Researcher: The target is a cystatin domain-containing protein from Poeciliinae.

Target sequence: MYILLFFLFYYFFYLNGWTEKRPESKDVQKAAQYAVEMFNKKAKNKVFFKLISITSAKSKVTNRINFKIIAILRSTICPKMKTIDLRNCILGKEQLKCQFVVTLDPGNSKYYLKSKKCHKVAKKG

Starting binder sequence: MTLVEQYKARMRALADEFPRRYRRIEDTVESPKEQVRRINAARARTPARFLALAEELMRELAAQ

Modelled complex:
Amino acid sequence: MYILLFFLFYYFFYLNGWTEKRPESKDVQKAAQYAVEMFNKKAKNKVFFKLISITSAKSKVTNRINFKIIAILRSTICPKMKTIDLRNCILGKEQLKCQFVVTLDPGNSKYYLKSKKCHKVAKKG
Amino acid sequence: MTLVEQYKARMRALADEFPRRYRRIEDTVESPKEQVRRINAARARTPARFLALAEELMRELAAQ
């Protein structure tokens, strides 16, 4: 009796949780890029921030594809009102650690930023 | 190896099947719509397979 209950509980927890994803995977990279794009559009900061690294990523498939991404962002010196090409922006001094929850709608392939939680972190050095 | 240990191994193998299939679907299916459909179909089949193994074990234990 206990052995059957153990397998049912094991199955329930295993199949209903978040799955670890490699930060370098294409789908994680796309979700993170979208999250940073939305961060730059909707944040009250006057300069662009760049994605520096992805610390961890998880996914969960329901009727949508959900990503939970921990990322490091760093400010640039490029003002949002005048900057066309982010590639050449000199990095500024502010660094943020952000948790993003991003959803991909499978019907229209559109991304949505469900949440962001960011805080300043110290740079090493 | 006891009967319980044999079925425990079979159930663990079944539980490990879904993460492998999940990863394969992620790596090989480009369409998000098809990914969701295939992953959810695989998820939906799994409880019946676990129940079938559990029922078989109970029947075999009763026959000892």

Modeller: All structures and outcomes here are computed predictions, plausible but unconfirmed by measurement.

Researcher: Is the D16V variant predicted to be a better binder than our template, the starting design?

Modeller: No, it is predicted to be comparable. Binder position 16, on the first helix, makes no consistent target contact as aspartate or valine, so removing the charge appears to matter little. The template keeps D16.

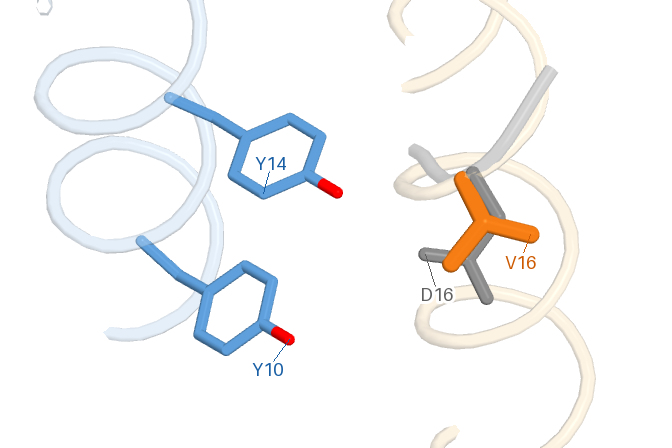
D16V is shown with the old side chain in gray, the new one in orange, and target residues Y10 and Y14 in blue. These views use one predicted model apiece and draw its polar contacts as dashes; only those that persist from model to model count as bonds in the text.

Researcher: If we make V36M, do we lose affinity?

Modeller: Yes, predicted affinity falls. V36, on the binder's second helix, nestles among target residues V61, N63, I65 and P106. With methionine, the binder cannot be placed reliably, so its new contacts are unknown. The longer side chain may overfill a space suited to compact valine. V36 stays.

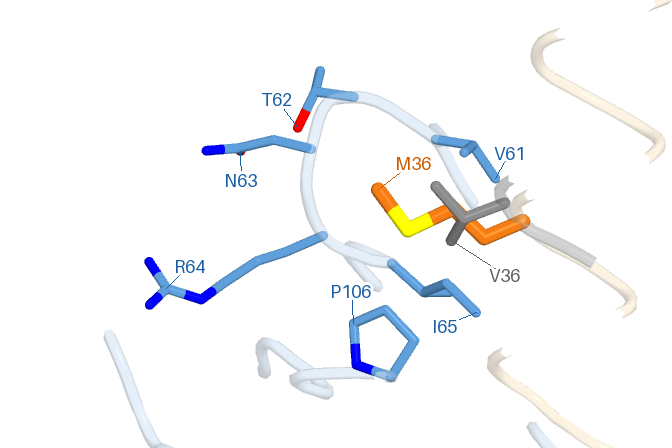
V36M is shown with target residues V61, T62, N63, R64, I65 and P106.

Researcher: Does I39L disrupt the binder's association with the target?

Modeller: Yes, association is predicted to suffer. Binder I39, a turn along from V36, rests against V61 on a target strand, while the leucine variant has no dependable binding arrangement. The two side chains are equally large and both nonpolar, which suggests that the position of the branch matters. We keep I39.

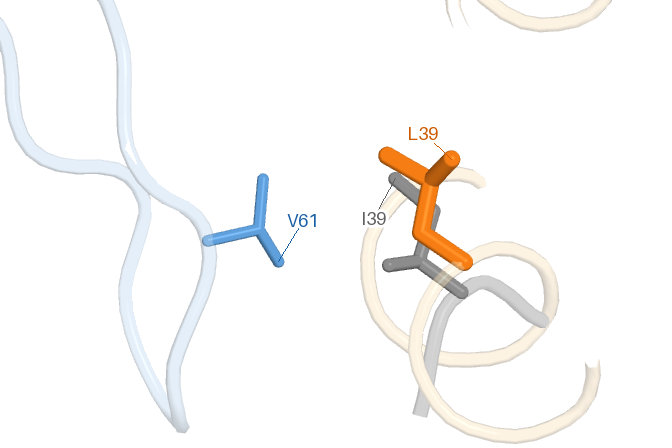
I39L is shown with target residue V61.

Researcher: After P32S, does the binder bind more or less avidly?

Modeller: Less avidly, the prediction suggests. P32, near the start of the binder's second helix, lies against target L104 and P106. Where the serine variant sits is uncertain, but a small polar side chain is plausibly a poor substitute for proline's ring on this nonpolar patch. P32 remains.

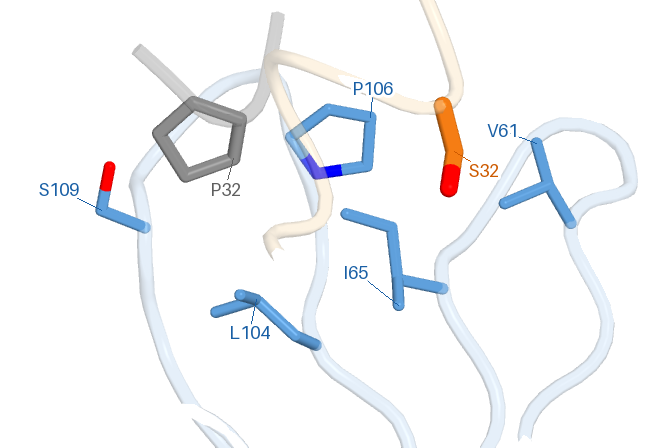
P32S is overlaid on the template's pose, with target residues V61, I65, L104, P106 and S109.

Researcher: How does R12L rate: helps, hurts, or neutral?

Modeller: Neutral, as computed. R12 on the binder's first helix has no regular partner on the target, whereas leucine reaches target F7. That is a reasonable hydrophobic pairing, but it brings no evident benefit, and the template keeps arginine.

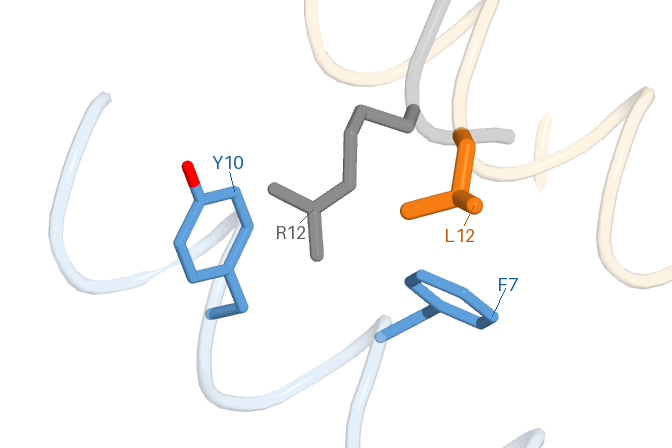
R12L is shown with target residues F7 and Y10.

Researcher: Could M11L cost the binder some of its grip?

Modeller: No, the modelled grip stays as before. Methionine and leucine both lean on target F7 from the binder's first helix, and either seems to give the ring enough nonpolar surface. M11 stays.

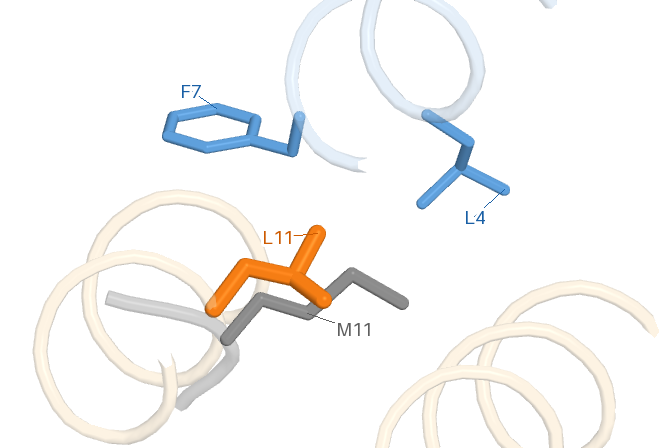
M11L is shown with target residues L4 and F7.

Researcher: Is the K8I variant predicted to be the better binder?

Modeller: No, it is predicted to be comparable. K8 on the binder's first helix touches target I3. Isoleucine finds no lasting contact, and binder M11 also comes away from target F7. Those contacts appear to contribute little in this template, which stays unchanged.

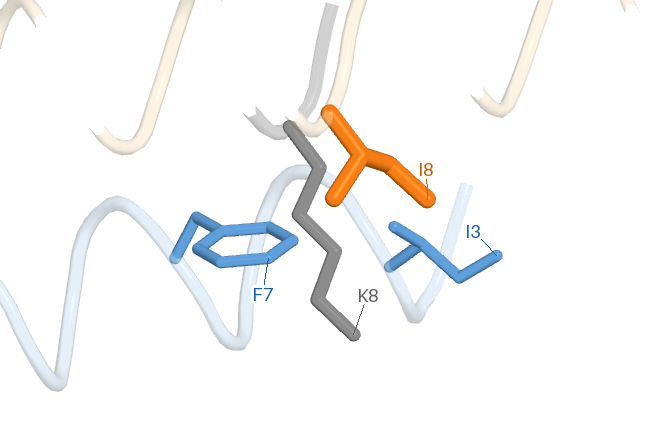
K8I is shown with target residues I3 and F7.

Researcher: If we make P47M, do we lose affinity?

Modeller: No, we gain a great deal of predicted affinity. P47, within the binder's second helix, contacts target Y11, while methionine reaches target F12. Elsewhere, binder F50 picks up target L15, and binder A54 picks up target L8.

A flexible nonpolar side chain suits this oily face of the target helix. Proline also lacks the backbone NH needed for helical hydrogen bonding, so replacing it may let the binder's helix settle better against the target. This trial cannot separate those effects. P47M enters the template.

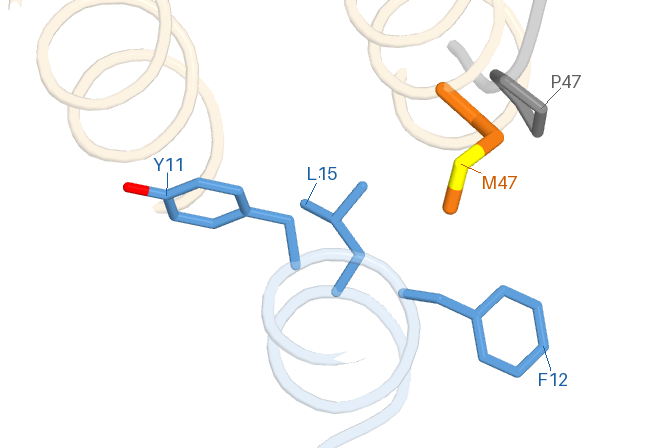
P47M is shown with target residues Y11, F12 and L15.

Researcher: Does F50I disrupt association with the target?

Modeller: No, association is predicted to improve. F50 on the binder's second helix touches target Y11 and L15, and isoleucine retains only Y11. Around it, the backbone of binder R12 gains a hydrogen bond to target Y11, binder D16 gains one to target Y14, and binder Y22 meets target K60. Meanwhile, binder P19, V36 and M47 part from target Y14, N63 and F12, respectively.

The smaller side chain may allow the helices to reseat so that the target's tyrosines find polar partners. F50I is carried forward.

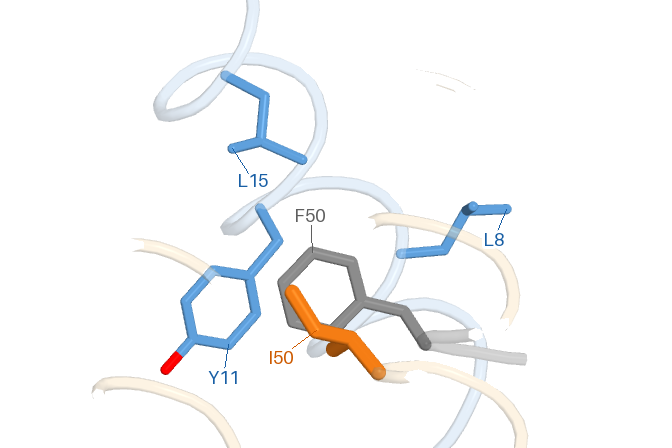
F50I is shown with target residues L8, Y11 and L15.

Researcher: With M11L on this template, does the binder bind more or less avidly?

Modeller: Apparently neither; predicted binding looks unchanged. Binder M11 now lies against both F7 and Y11 of the target, and leucine does the same. The two hydrophobic side chains again seem interchangeable, and we retain methionine.

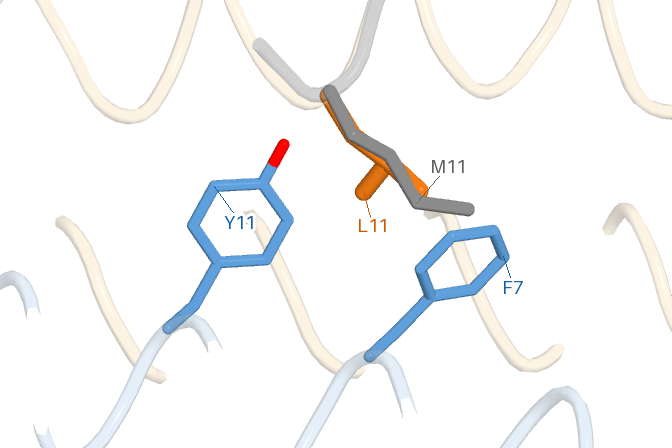
M11L is shown with target residues F7 and Y11.

Researcher: Does T46S help, hurt, or make no difference?

Modeller: It is predicted to be neutral. Position 46 on the binder's second helix still meets target L15 without threonine's methyl group. Binder V36 regains target N63, while binder Y22, A54 and E55 lose their packing against target K60, F7 and L4, respectively. These shifts have little apparent net effect, and T46 stays.

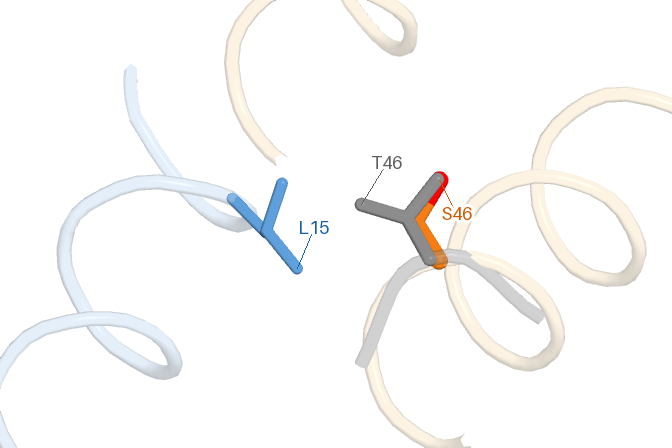
T46S is shown with target residue L15.

Researcher: Could K33F loosen the binder's grip?

Modeller: No, the expected grip is about the same. K33, early in the binder's second helix, rests against P106 in a target loop. Phenylalanine only grazes that proline, while binder Q35 gains contact with target I65. The aromatic ring seems to find little surface to cover, and we keep K33.

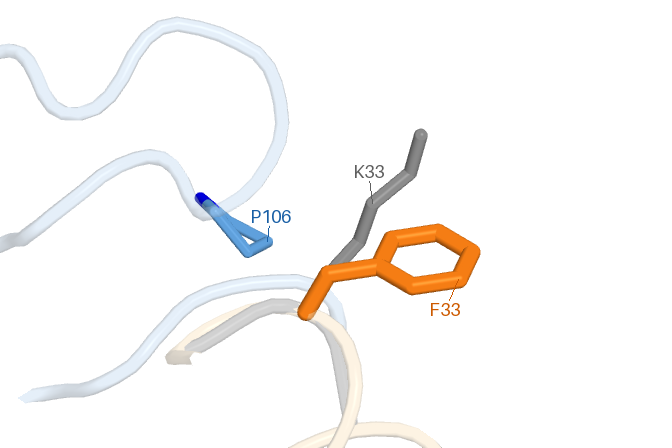
K33F is shown with target residue P106.

Researcher: Is the R12D variant predicted to be the better binder?

Modeller: Yes, it is predicted to be better. In this template, binder R12 lies against target Y14 and hydrogen-bonds to it, while its backbone bonds to target Y11. Aspartate gives up Y14, keeps the backbone bond and adds a side-chain hydrogen bond to Y11. Binder E55 loses touch with target L4.

A short carboxylate may be well placed to accept a hydrogen bond from the tyrosine hydroxyl. Leucine was neutral here, albeit on an earlier template, which hints that simply removing arginine is not enough. R12D joins the template.

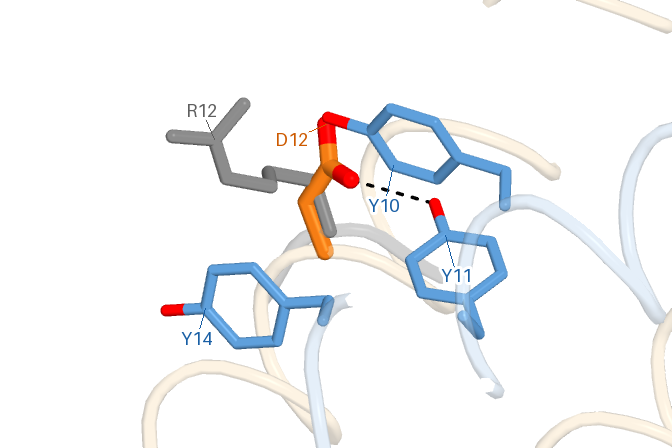
R12D is shown with target residues Y10, Y11 and Y14.

Researcher: If we make V36H, do we lose affinity?

Modeller: Yes, computed affinity falls. Binder V36 sits against target V61, I65 and P106. Histidine keeps V61 and P106 and hydrogen-bonds to the target backbone at T62 and N63, but loses I65. The bond from binder N40 to the target's T62 backbone also goes, as does the one from binder D12's backbone to target Y11.

Taken with V36M, this suggests that larger side chains fit poorly here, even when they bring hydrogen bonds of their own. Valine stays.

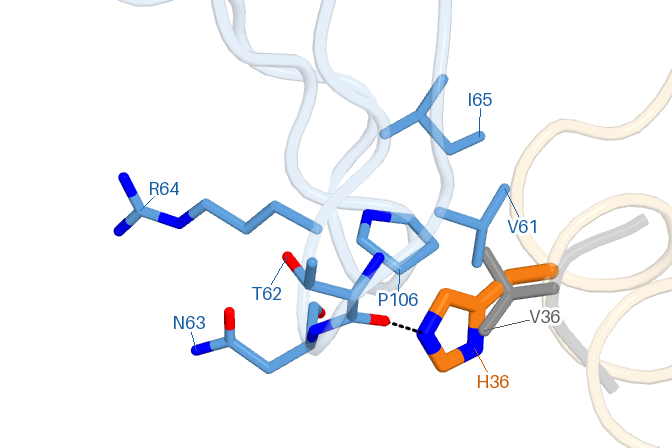
V36H is shown with target residues V61, T62, N63, R64, I65 and P106.

Researcher: Does R43W disrupt the binder's association with the target?

Modeller: Yes, modelled association weakens. R43 on the binder's second helix touches target L15 and hydrogen-bonds to the backbones of both L15 and V61, linking the target's helix and strand. Tryptophan keeps the L15 interactions, lies against target F12 and N16, and bonds to N16, but lets go of V61. Extra contact with the helix apparently cannot replace that bridge. R43 remains.

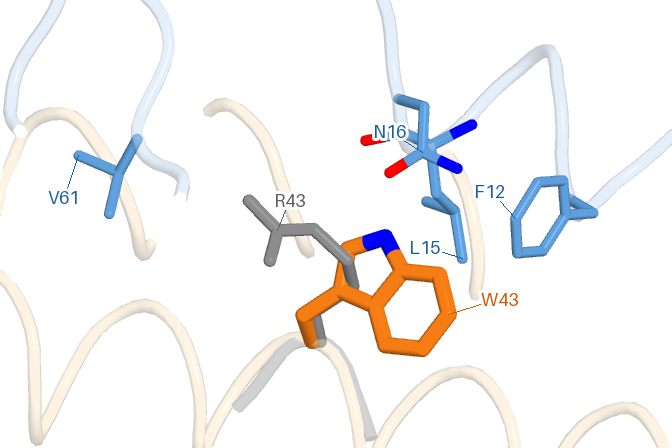
R43W is shown with target residues F12, L15, N16 and V61.

Researcher: After L61M, does the binder bind more or less avidly?

Modeller: Neither, according to the prediction. Binder L61, near the end of the second helix, just brushes target I3, and methionine has no persistent contact. The position seems too peripheral for this swap to matter, so leucine stays.

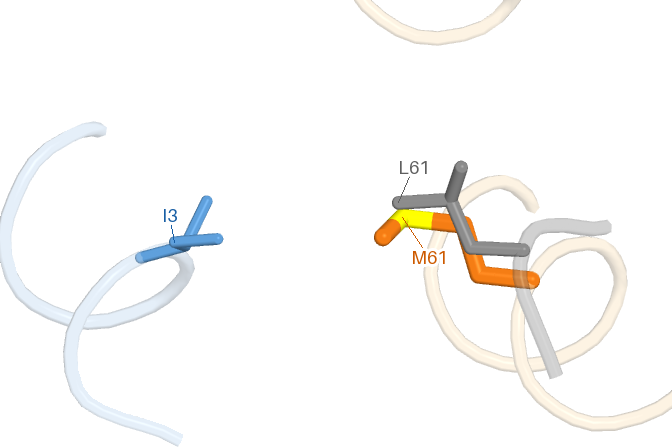
L61M is shown with target residue I3.

Researcher: How would you rate K33I: helpful, harmful, or neutral?

Modeller: Neutral, as predicted. Lysine and isoleucine both contact the target loop at P106 and G107. Binder K8 loses target F7, and binder D12 loses its backbone bond to target Y11, without evident cost. As with K33F, the positive charge appears dispensable, but the template keeps K33.

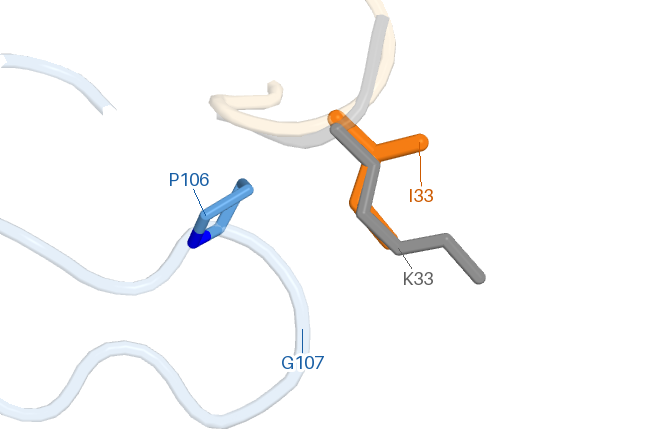
K33I is shown with target residues P106 and G107.

Researcher: Could T46I cost the binder some of its grip?

Modeller: No, the predicted grip holds steady. Isoleucine meets target L15 just as threonine and serine do, so neither a hydroxyl nor added nonpolar bulk seems important at binder position 46. T46 is retained.

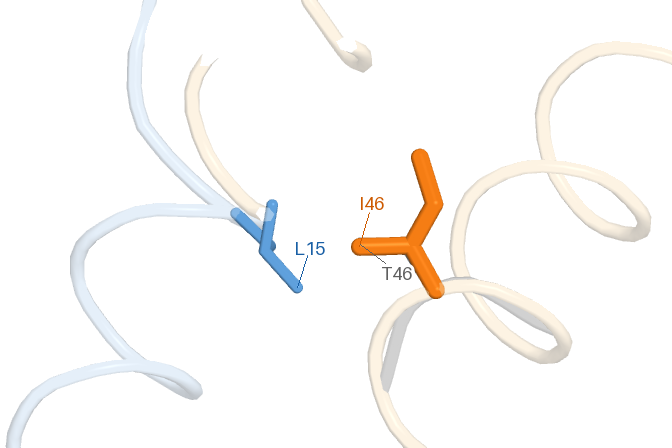
T46I is shown with target residue L15.

Researcher: Which design comes out best overall?

Modeller: The one combining P47M, F50I and R12D. It is predicted to bind far better than the starting design, and its interface is modelled with confidence.

Its sequence is: MTLVEQYKARMDALADEFPRRYRRIEDTVESPKEQVRRINAARARTMARILALAEELMRELAAQ

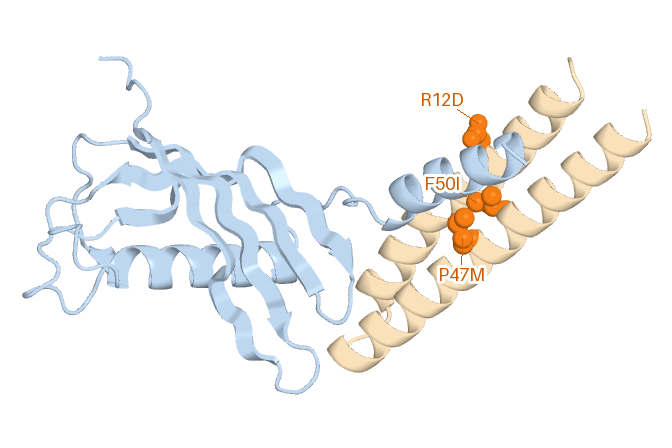
The whole final complex is shown with the target in pale blue, the binder in pale orange, and the side chains changed by R12D, P47M and F50I as orange spheres.

Researcher: What does this target want from a binder?

Modeller: Along the target's helix, the predictions favor nonpolar cover for F7, L8, Y11 and L15, with polar partners for Y11 and Y14. On the binder, that means methionine rather than proline at 47, isoleucine rather than phenylalanine at 50, and aspartate at 12 to bond with target Y11. Binder D16 bonds to target Y14, though no trial tests it once that bond is present.

Against target V61, I65, L104 and P106, the predictions favor closely fitting nonpolar shapes: proline at binder position 32, valine at 36 and isoleucine at 39. They also favor arginine at 43, whose long side chain can donate hydrogen bonds to both helix and strand.

The binder changes they disfavor are serine at 32, bulkier residues at 36, leucine at 39 and tryptophan at 43. Binder positions 8, 11, 33, 46 and 61 tolerate the substitutions tried without predicted gain, so even on this oily surface, fit seems to count for more than added hydrophobicity.